# Reading a Binder Through Its Interface: Helix 1 and Strand 3 Against an Hcp-like Protein

## The starting pose

Our target was the type VI secretion system Hcp-like protein from Reinekea, or possibly one domain of it. Hcp proteins are best known as ring-shaped building blocks of the tube in that secretion machine.

Target sequence: MAGLLNISSSSGPVVENNVLFDMRHGLGLGGIQTDARGWVTVNDAFSASNQTLRHQTLQLVRAVDAFTPRLMSALTNYELFPKVEVVWHWVNKETDAVEYDYRIVLDDAQLIYAAPWDFISDDGILKELLTFSYREISWKYLGPEPGTGDFISEASSEGFF

The binder was a minibinder of 87 residues.

Starting design: GSYEAYVIAYPEPDSGDSIIDVTIEIDDLTVEEIYDLVDKVKDALREKLDDDSIKLQGGRVNREELILELRFKSGKKVEATFTLKVN

Modelled complex:
């Protein structure tokens, strides 16, 4: 199931419900695989006596389209996006009931890297890798709770890179 | 829409934290609208109580009774009962 990207600027939406592509192998350089989730990095005990939390940037793959120049403008102008989110949801087609909705939400996000990305695609679609930093990352879930109805849960973490 | 939230906040025993329980009568909301309402409730609580430590602990949507129940946690001692208007 593909995630849907939403990017909001201070003046309104920029990208809405934009289908993301699978990023199974991560970036070719560095070998970091992301699935549009925030990562927690612990410092190597070899280099320090203390372990510390370090966040990873959120990396996404989308199709190059009419909004790409607008995103390149954001990159070069250091634009702050109040909200960037990735949404996965499943709707039961027989009942139209939402079975679950899972989101990764970035607050005060900044696009910090963008490049053409075409390592494993053979579907004829030019893609771009986008990398975001953020002030805060949140994970939000709404879905079935056995026996009672929809369960809502959430966690958040202030970014530390 | 406009919603009226019923709020009961009380200190958690043997802790510096408090529990904030919220009950809201809702209409037939989409998932997007539920997430938005939850965020608006959190922001309204933070403003009302002047408390940026307030975070959602969990919640439940009862679609048969059209009730949203939320539990927040505060890093401060809070004891209060009030209603809160959420737009």
């Amino acid at each position: 199931m593909a995630g849907l990207l939403n990017i909001s600027s201070s003046s309104g939406p920029v990208v809405e419900n934009n289908v993301l592509f699978d990023m199974r192998h991560g970036l070719g350089l560095g070998g970091i695989q992301t699935d549009a989730r925030g990562w927690v990095t612990v410092n190597d005990a070899f280099s320090a006596s203390n372990q510390t939390l370090r966040h990873q940037t959120l990396q996404l793959v989308r199709a190059v389209d009419a909004f790409t120049p607008r995103l390149m403008s954001a990159l070069t102008n250091y634009e702050l996006f109040p909200k960037v989110e990735v949404v996965w949801h499943w709707v039961n087609k027989e009942t139209d009931a939402v079975e679950y909705d899972y989101r990764i939400v970035l607050d005060d996000a900044q696009l910090i890297y963008a490049a053409p990305w075409d390592f494993i695609s053979d579907d004829g679609i030019l893609k771009e890798l986008l990398t975001f930093s953020y002030r805060e990352i949140s994970w939000k879930y709404l879905g079935p709770e056995p026996g009672t109805g929809d369960f809502i849960s959430e966690a958040s973490s202030e970014g530390f890179f | 829409g406009s919603y009226e939230a019923y709020v009961i906040a009380y200190p958690e025993p043997d802790s510096g934290d408090s529990i904030i329980d919220v009950t809201i009568e809702i209409d037939d909301l989409t998932v997007e609208e539920i997430y938005d309402l939850v965020d608006k409730v959190k922001d309204a609580l933070r403003e009302k109580l002047d408390d940026d430590s307030i975070k959602l602990q969990g919640g439940r949507v009862n679609r048969e009774e059209l009730i949203l129940e939320l539990r927040f946690k505060s890093g401060k001692k809070v004891e209060a009962t009030f209603t809160l208007k959420v737009n």

Every structure and every change in binding described here was computed by a model; none of it was measured in a laboratory.

In the starting pose, the binder met the target with helix 1, strand 3 and the loop just after that strand. On the helix, Val31, Ile34 and Tyr35 lay against a patch that included the target's Val98, Asp101 and Leu142. Around them sat charged residues: Glu32 paired with the target's Arg103, Asp39 with its Lys140, and Lys42 with its Glu154. On strand 3, Gly59 and Val61 made backbone-to-backbone hydrogen bonds with the target's Ile152 and Asp150, while Leu56 rested on Glu154. Arg63, in the loop, formed a salt bridge with Asp150.

Each mutant was made from the running best, meaning the best design up to that point, and was judged against it.

## Helix 1 and strand 3, side by side

The first mutant combined Y35R and G59A. Tyr35 had been the busiest residue on the helix, lying across the target's Asp101, Arg103, Lys140, Tyr141 and Leu142 and hydrogen bonding to Asp101 and to the backbone of Asp101 and Leu142. Gly59 held its backbone bond to Ile152. The pair was predicted to destabilize the complex, so the starting design remained the running best. The model gave no dependable placement for either new residue, and the pair alone could not say which change did the harm.

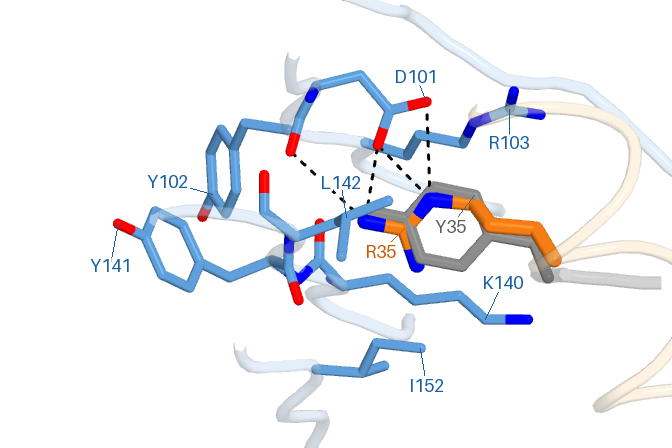
Close-up of Y35R near the target's Asp101, Lys140 and Leu142, with the old side chain in gray, the new one in orange and the target's residues in blue. Dashes in these pictures mark polar contacts in a single prediction; the text goes by what most predictions agree on, which may be fewer bonds.

Next came K42R with L56Q. Both old residues met the target's Glu154, Lys42 through a salt bridge and Leu56 through packing. Predicted binding was reduced, and neither change was kept. The new contacts could not be read with any confidence. K42R kept the positive charge while L56Q swapped a greasy side chain for a polar one, so Gln56 may have been the poorer fit, though the pair left that open.

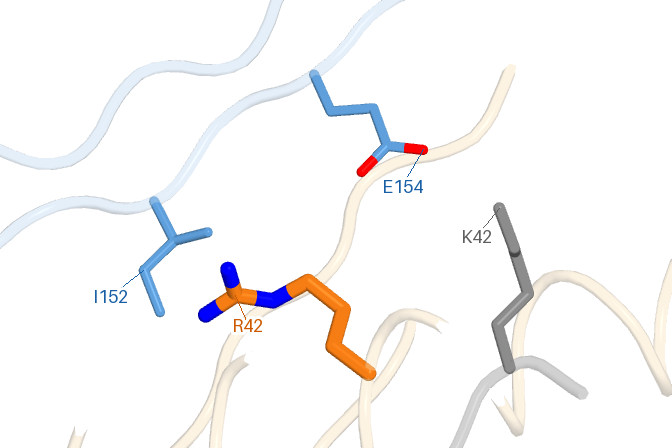
Close-up of K42R, laid onto the earlier design's pose, near the target's Ile152 and Glu154.

The third mutant carried V31N and D39W. Val31 had packed against the target's Val98, Asp101 and Leu142. Asp39 had paired with Lys140, although it also sat near the like-charged Glu154. Computed binding went down, and the starting design stood. Again the pose was too uncertain to list new contacts. One plausible reading is that the mutant gave up a greasy contact and a charge pair at once.

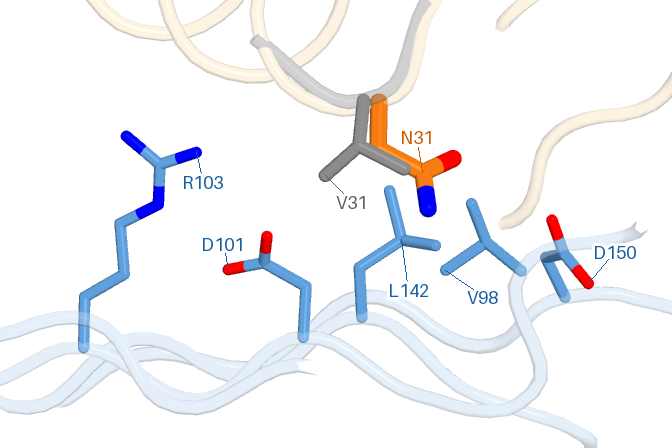
Close-up of V31N, laid onto the earlier design's pose, near the target's Val98, Asp101 and Leu142.

## Positions 35 and 31 on the helix

Y35R then appeared by itself, replacing the same well-connected tyrosine. This time predicted binding was essentially unchanged, and the starting design was retained. Arg35 lay along the target's Asp101, Arg103 and Lys140, formed a salt bridge with Asp101 and hydrogen bonded to the backbone of Lys140. It also sat close to Arg103, a like charge, and the salt bridges from Asp39 and Lys42 disappeared. Gains and losses probably offset each other. This also recast the first mutant: since Y35R alone cost little, suspicion shifted to G59A, or to the two together.

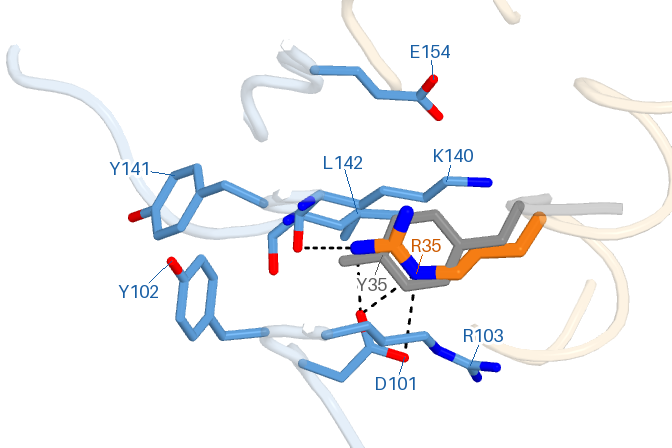
Close-up of Y35R near the target's Asp101, Arg103, Lys140 and Glu154.

At the same position, Y35W replaced the tyrosine with a larger aromatic. It was predicted to stabilize the complex, and Trp35 was carried forward in the new running best. The tryptophan kept a hydrogen bond to the target's Asp101 and still covered Arg103, Lys140, Tyr141 and Leu142, while adding Ile152. The tyrosine's bonds to the target's backbone were gone, as was the Lys42 salt bridge with Glu154. The likely benefit was the wider aromatic surface.

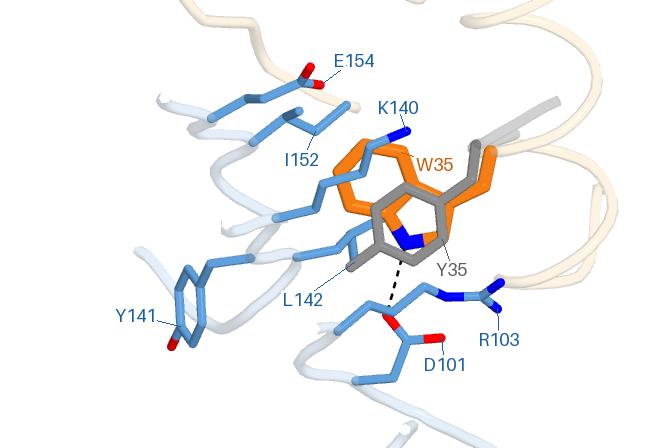
Close-up of Y35W near the target's Asp101, Lys140, Leu142 and Ile152.

With Trp35 in place, V31L exchanged one greasy side chain for a slightly longer one. Val31 was now packing against the target's Val98, Glu99, Asp101 and Leu142. Predicted binding was about the same, so Val31 stayed. Leu31 kept all those contacts and added Tyr100, while the binder's Arg63 gained a salt bridge and a backbone hydrogen bond to Glu99. The extra contacts brought no clear predicted return, and they do not explain why.

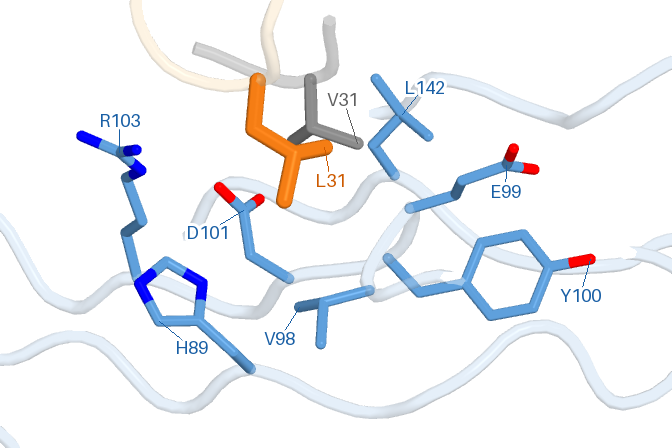
Close-up of V31L near the target's Val98, Glu99, Tyr100 and Leu142.

The next mutant joined W35D to R60H. Trp35 had its broad contact with the target, and Arg60 on strand 3 only grazed Glu145, Asp150 and Ile152. The pair was predicted to destabilize the complex severely, and the running best held. No trustworthy pose emerged. Aspartate is small and negative, so it could not replace tryptophan's aromatic surface; how much R60H added is unknown.

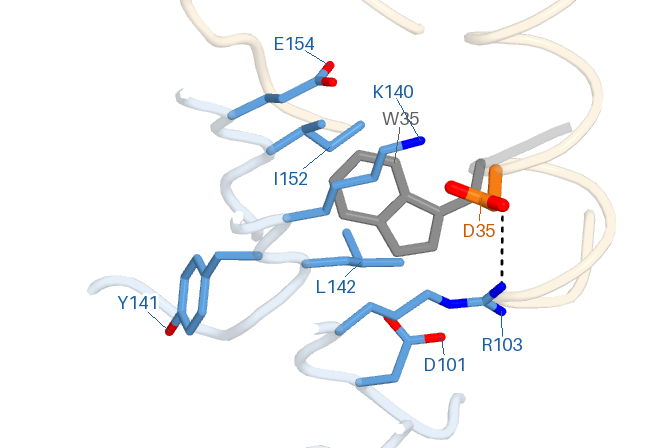
Close-up of W35D near the target's Asp101, Arg103, Lys140 and Leu142.

V31R and W35Y followed, the second restoring the starting tyrosine. Val31 was in its greasy contact with Val98 and Leu142, and Trp35 in its wide one. Computed binding went down by a large margin, and neither change was adopted. The new side chains could not be placed reliably. Since Y35W alone had been favorable, undoing it probably cost something, but the share due to V31R was not isolated.

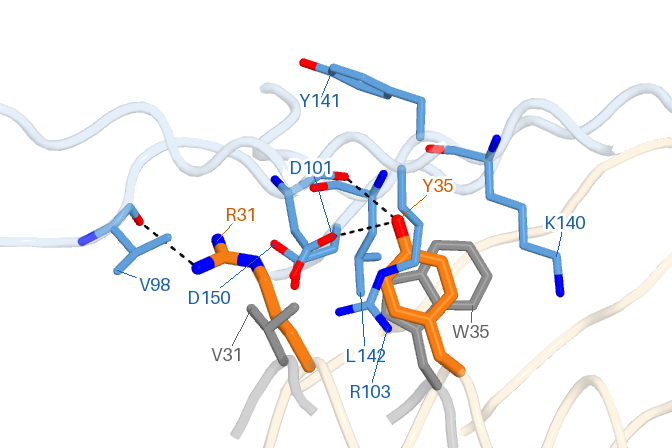
Close-up of W35Y and V31R near the target's Val98, Asp101, Lys140 and Leu142.

## Strand 3, its loop and Ile34

Attention moved to R60Y and R63I. Arg60 made only light contact with the target, whereas Arg63 held the salt bridge with Asp150. Predicted binding was greatly reduced, and both arginines remained. The model offered no firm view of the new contacts. Isoleucine has no charge with which to answer Asp150, which may be part of the reason, but the effect of R60Y was tangled up with it.

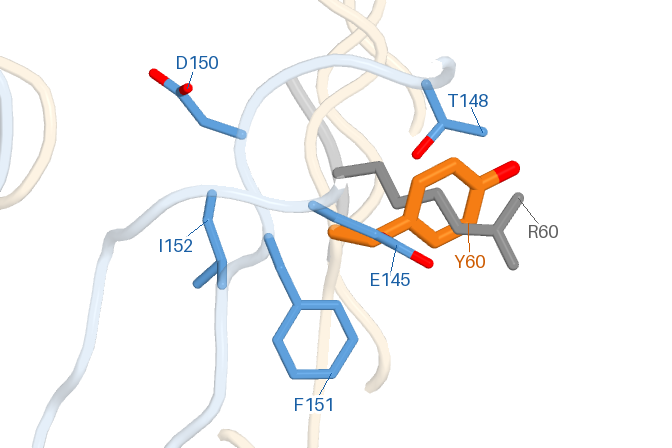
Close-up of R60Y, laid onto the earlier design's pose, near the target's Glu145, Asp150 and Phe151.

I34E and L68F came together next. Ile34 packed against the target's Leu142 from the helix, and Leu68 on strand 4 brushed Ile152. This mutant, too, was predicted to be far less stable in complex, leaving the running best as it was. The new arrangement was unclear. Setting a negative charge against greasy Leu142 is a likely problem, though L68F could have contributed.

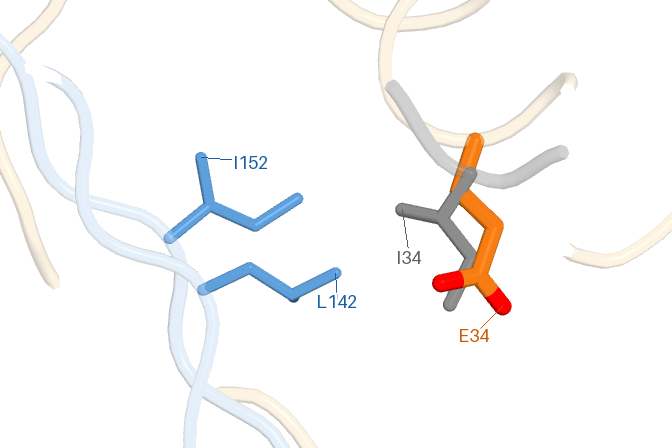
Close-up of I34E near the target's Leu142 and Ile152.

R63P changed the loop residue alone, replacing the arginine that paired with the target's Asp150. The complex was predicted to be destabilized, and Arg63 was kept. Pro63 made no lasting contact with the target. Lys42 recovered its salt bridge with Glu154, which evidently did not make up the difference. The simplest inference is that losing the positive charge opposite Asp150 mattered.

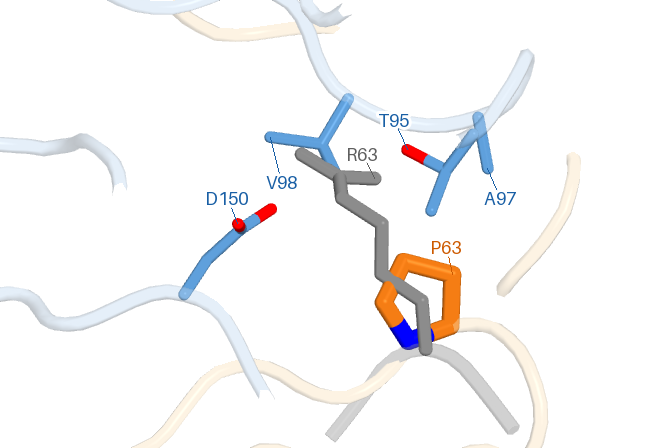
Close-up of R63P near the target's Val98 and Asp150.

## The strand 3 edge

L56F was paired with G75S. Leu56 rested on the target's Glu154; Gly75, in a distant loop, touched nothing on the target. Predicted binding improved, and both changes entered the running best. Phe56 now reached Ile152 and Ser153 as well as Glu154, while Ser75 remained out of contact. Nearby, Gln57 gained a backbone-to-backbone hydrogen bond with Glu154, and Arg63 a side-chain bond to the backbone of Glu99, though Asp39 lost its salt bridge with Lys140. Phenylalanine's larger greasy surface is the likelier source of the gain, but the two changes were never separated.

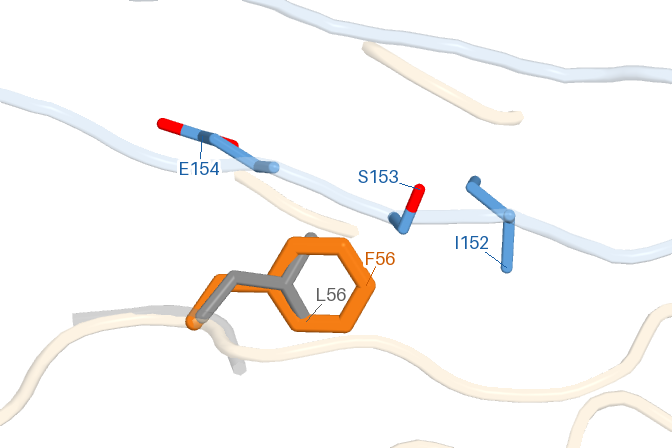
Close-up of L56F near the target's Ile152, Ser153 and Glu154.

Two tyrosines were then introduced on the same strand, G58Y and R60Y. Gly58 had only skimmed Ile152 and Ser153, while Arg60 by now held a salt bridge with the target's Glu145. The complex was predicted to be stabilized, and both tyrosines were carried forward. Tyr58 packed against Phe151 and Ser153, Tyr60 against Phe151, and Asp39 regained its bond with Lys140. Aromatic surface facing the target's Phe151 probably outweighed the lost charge pair. R60Y had appeared earlier in a poor pair, but there Arg63 had been removed as well.

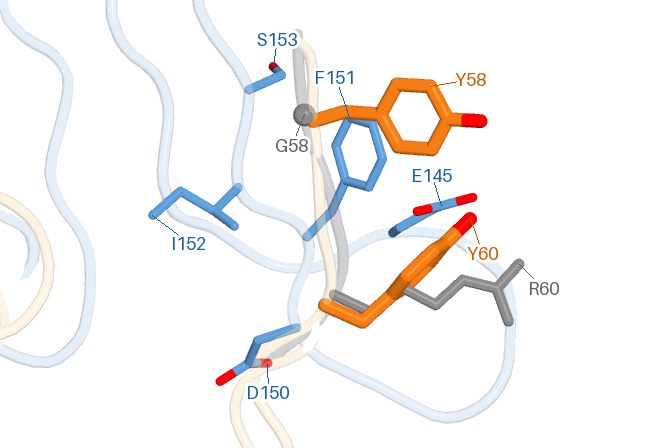
Close-up of R60Y and G58Y near the target's Glu145, Phe151 and Ser153.

## Helix and strand together

W35F and Y58E touched both surfaces at once. Trp35 still bridged Asp101 and the greasy patch, and Tyr58 lay on Phe151 and Ser153. Computed binding dropped sharply, and the running best was unchanged. Phe35 kept its packing on Arg103, Lys140, Tyr141 and Leu142 but lost the hydrogen bond to Asp101 and the reach to Ile152. Glu58 touched only Phe151. Gln57 lost its backbone bond to Glu154, while Glu32 gained a salt bridge with Lys83. The lost polar and aromatic contacts fit the decline, without showing which change weighed more.

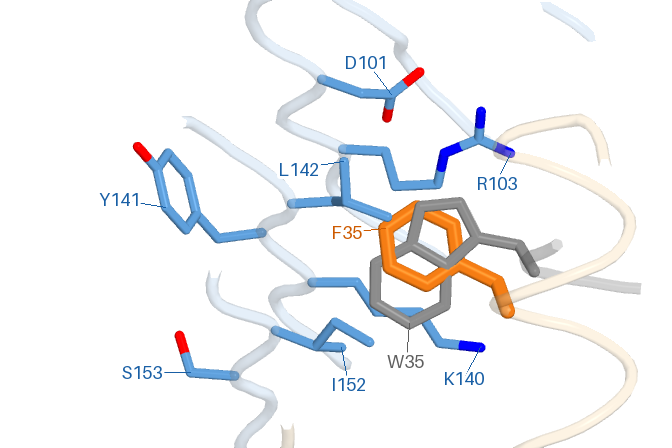
Close-up of W35F near the target's Asp101, Lys140, Leu142 and Ile152.

E32D and G59F came next. Glu32 was then only lightly in touch with the target's Arg103, and Gly59 still made its backbone bond with Ile152. The pair was predicted to weaken binding greatly, so neither was taken up. No new contacts could be assigned securely. Phenylalanine is far bulkier than glycine and may have crowded this close stretch of strand, but E32D cannot be cleared.

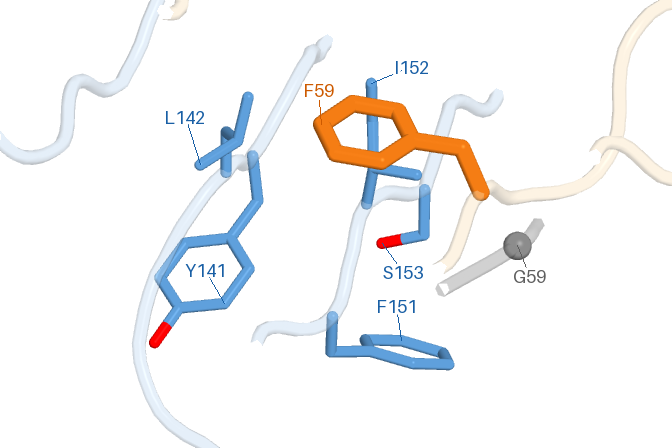
Close-up of G59F, laid onto the earlier design's pose, near the target's Tyr141, Phe151 and Ile152.

## Strands 4 and 5, then back to the contact face

E69R on strand 4 and A80G on strand 5 were changed together. Neither old residue had any steady contact with the target. Predicted binding improved, and both changes were carried forward. Arg69 and Gly80 did not touch the target either, and no other contact shifted. The contacts therefore leave this gain unexplained.

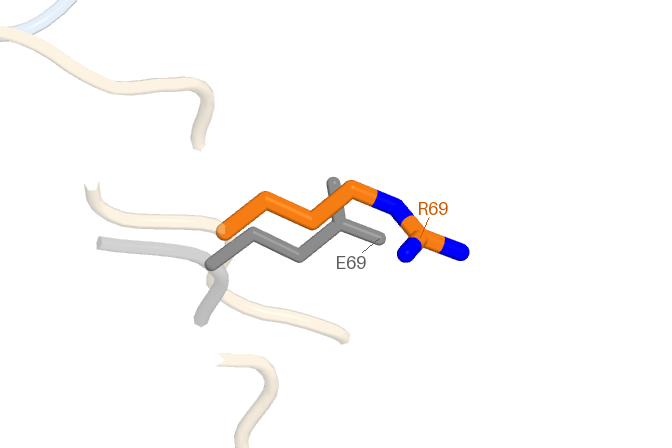
Close-up of E69R, with no target residue close enough to be drawn.

E32L tested the helix's charge pair singly: Glu32 was again in a salt bridge with the target's Arg103. Predicted binding was reduced, and Glu32 stayed. Leu32 had only a glancing contact with Arg103. Val31 gained packing on Tyr100, and Tyr60 on Thr148, without compensating. An uncharged leucine could not answer Arg103's positive charge, which is the likely reason.

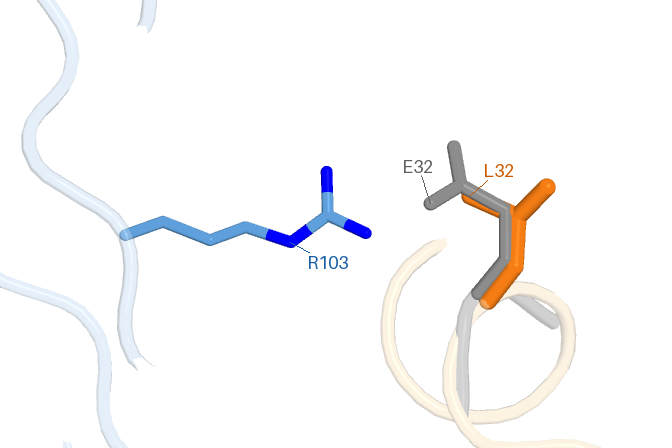
Close-up of E32L near the target's Arg103.

The last mutant combined I34Y and Q57P. Ile34 packed on the target's Leu142, and Gln57 made its backbone bond with Glu154. The complex was predicted to be strongly destabilized, and the running best stood. Yet Tyr34 still packed on Leu142, Pro57 still formed the backbone bond, and Val31 picked up Tyr100 and Leu142. The contacts do not account for so large a loss.

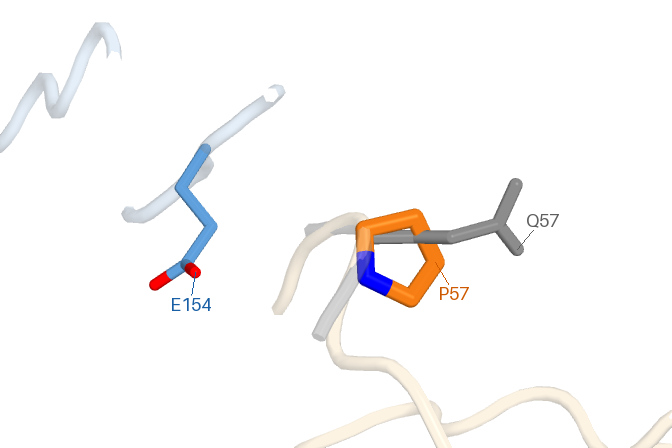
Close-up of Q57P near the target's Glu154.

## The overall best

The best design was therefore the one that carried Y35W, L56F, G75S, G58Y, R60Y, E69R and A80G. Its predicted binding was far better than the starting design's, with a confidently modelled interface.

Final design: GSYEAYVIAYPEPDSGDSIIDVTIEIDDLTVEEIWDLVDKVKDALREKLDDDSIKFQYGYVNREELILRLRFKSSKKVEGTFTLKVN

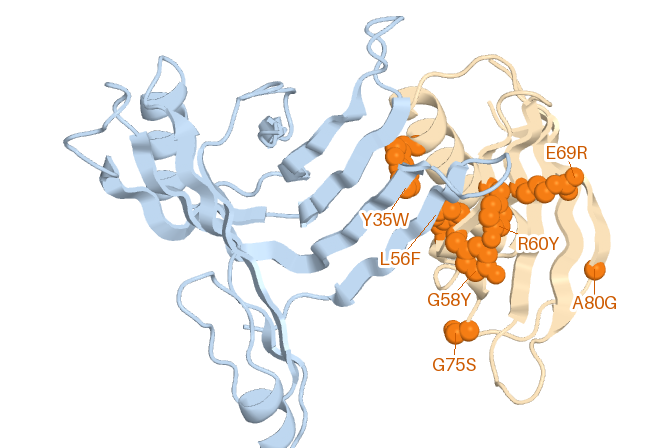
The whole final complex, with the target in pale blue, the binder in pale orange and the side chains that differ from the start as orange spheres.

## What this target wants from a binder

On the helix, the predictions favored a broad aromatic at position 35 that could also hydrogen bond to the target's Asp101. Tryptophan beat tyrosine outright, and arginine merely matched tyrosine. Aspartate and phenylalanine appeared only in losing pairs.

Beside it, position 31 suited a greasy side chain, with valine and leucine about equal; asparagine and arginine there both came in losing pairs. Isoleucine served at 34, where glutamate and tyrosine also failed only in company.

Charge mattered around that core. Glu32 opposite Arg103 and Arg63 opposite Asp150 were each supported by a single change that reduced predicted binding. Asp39 and Lys42 were less clear, since their salt bridges came and went even as predicted binding improved.

On strand 3, the predictions favored aromatic surface at 56, 58 and 60, against the stretch from Phe151 to Glu154, although those gains came from paired changes. Position 59 was best left as glycine: alanine and phenylalanine both sat in losing pairs, and the alanine's partner had been neutral alone. Gln57 was best left in place too, with the caveat that proline was tried only alongside I34Y.

What the predictions advised against was removing the charges at 32 and 63, or shrinking the aromatic surface at 35. The gain from E69R and A80G, away from the interface, remained a reminder that contacts did not explain everything.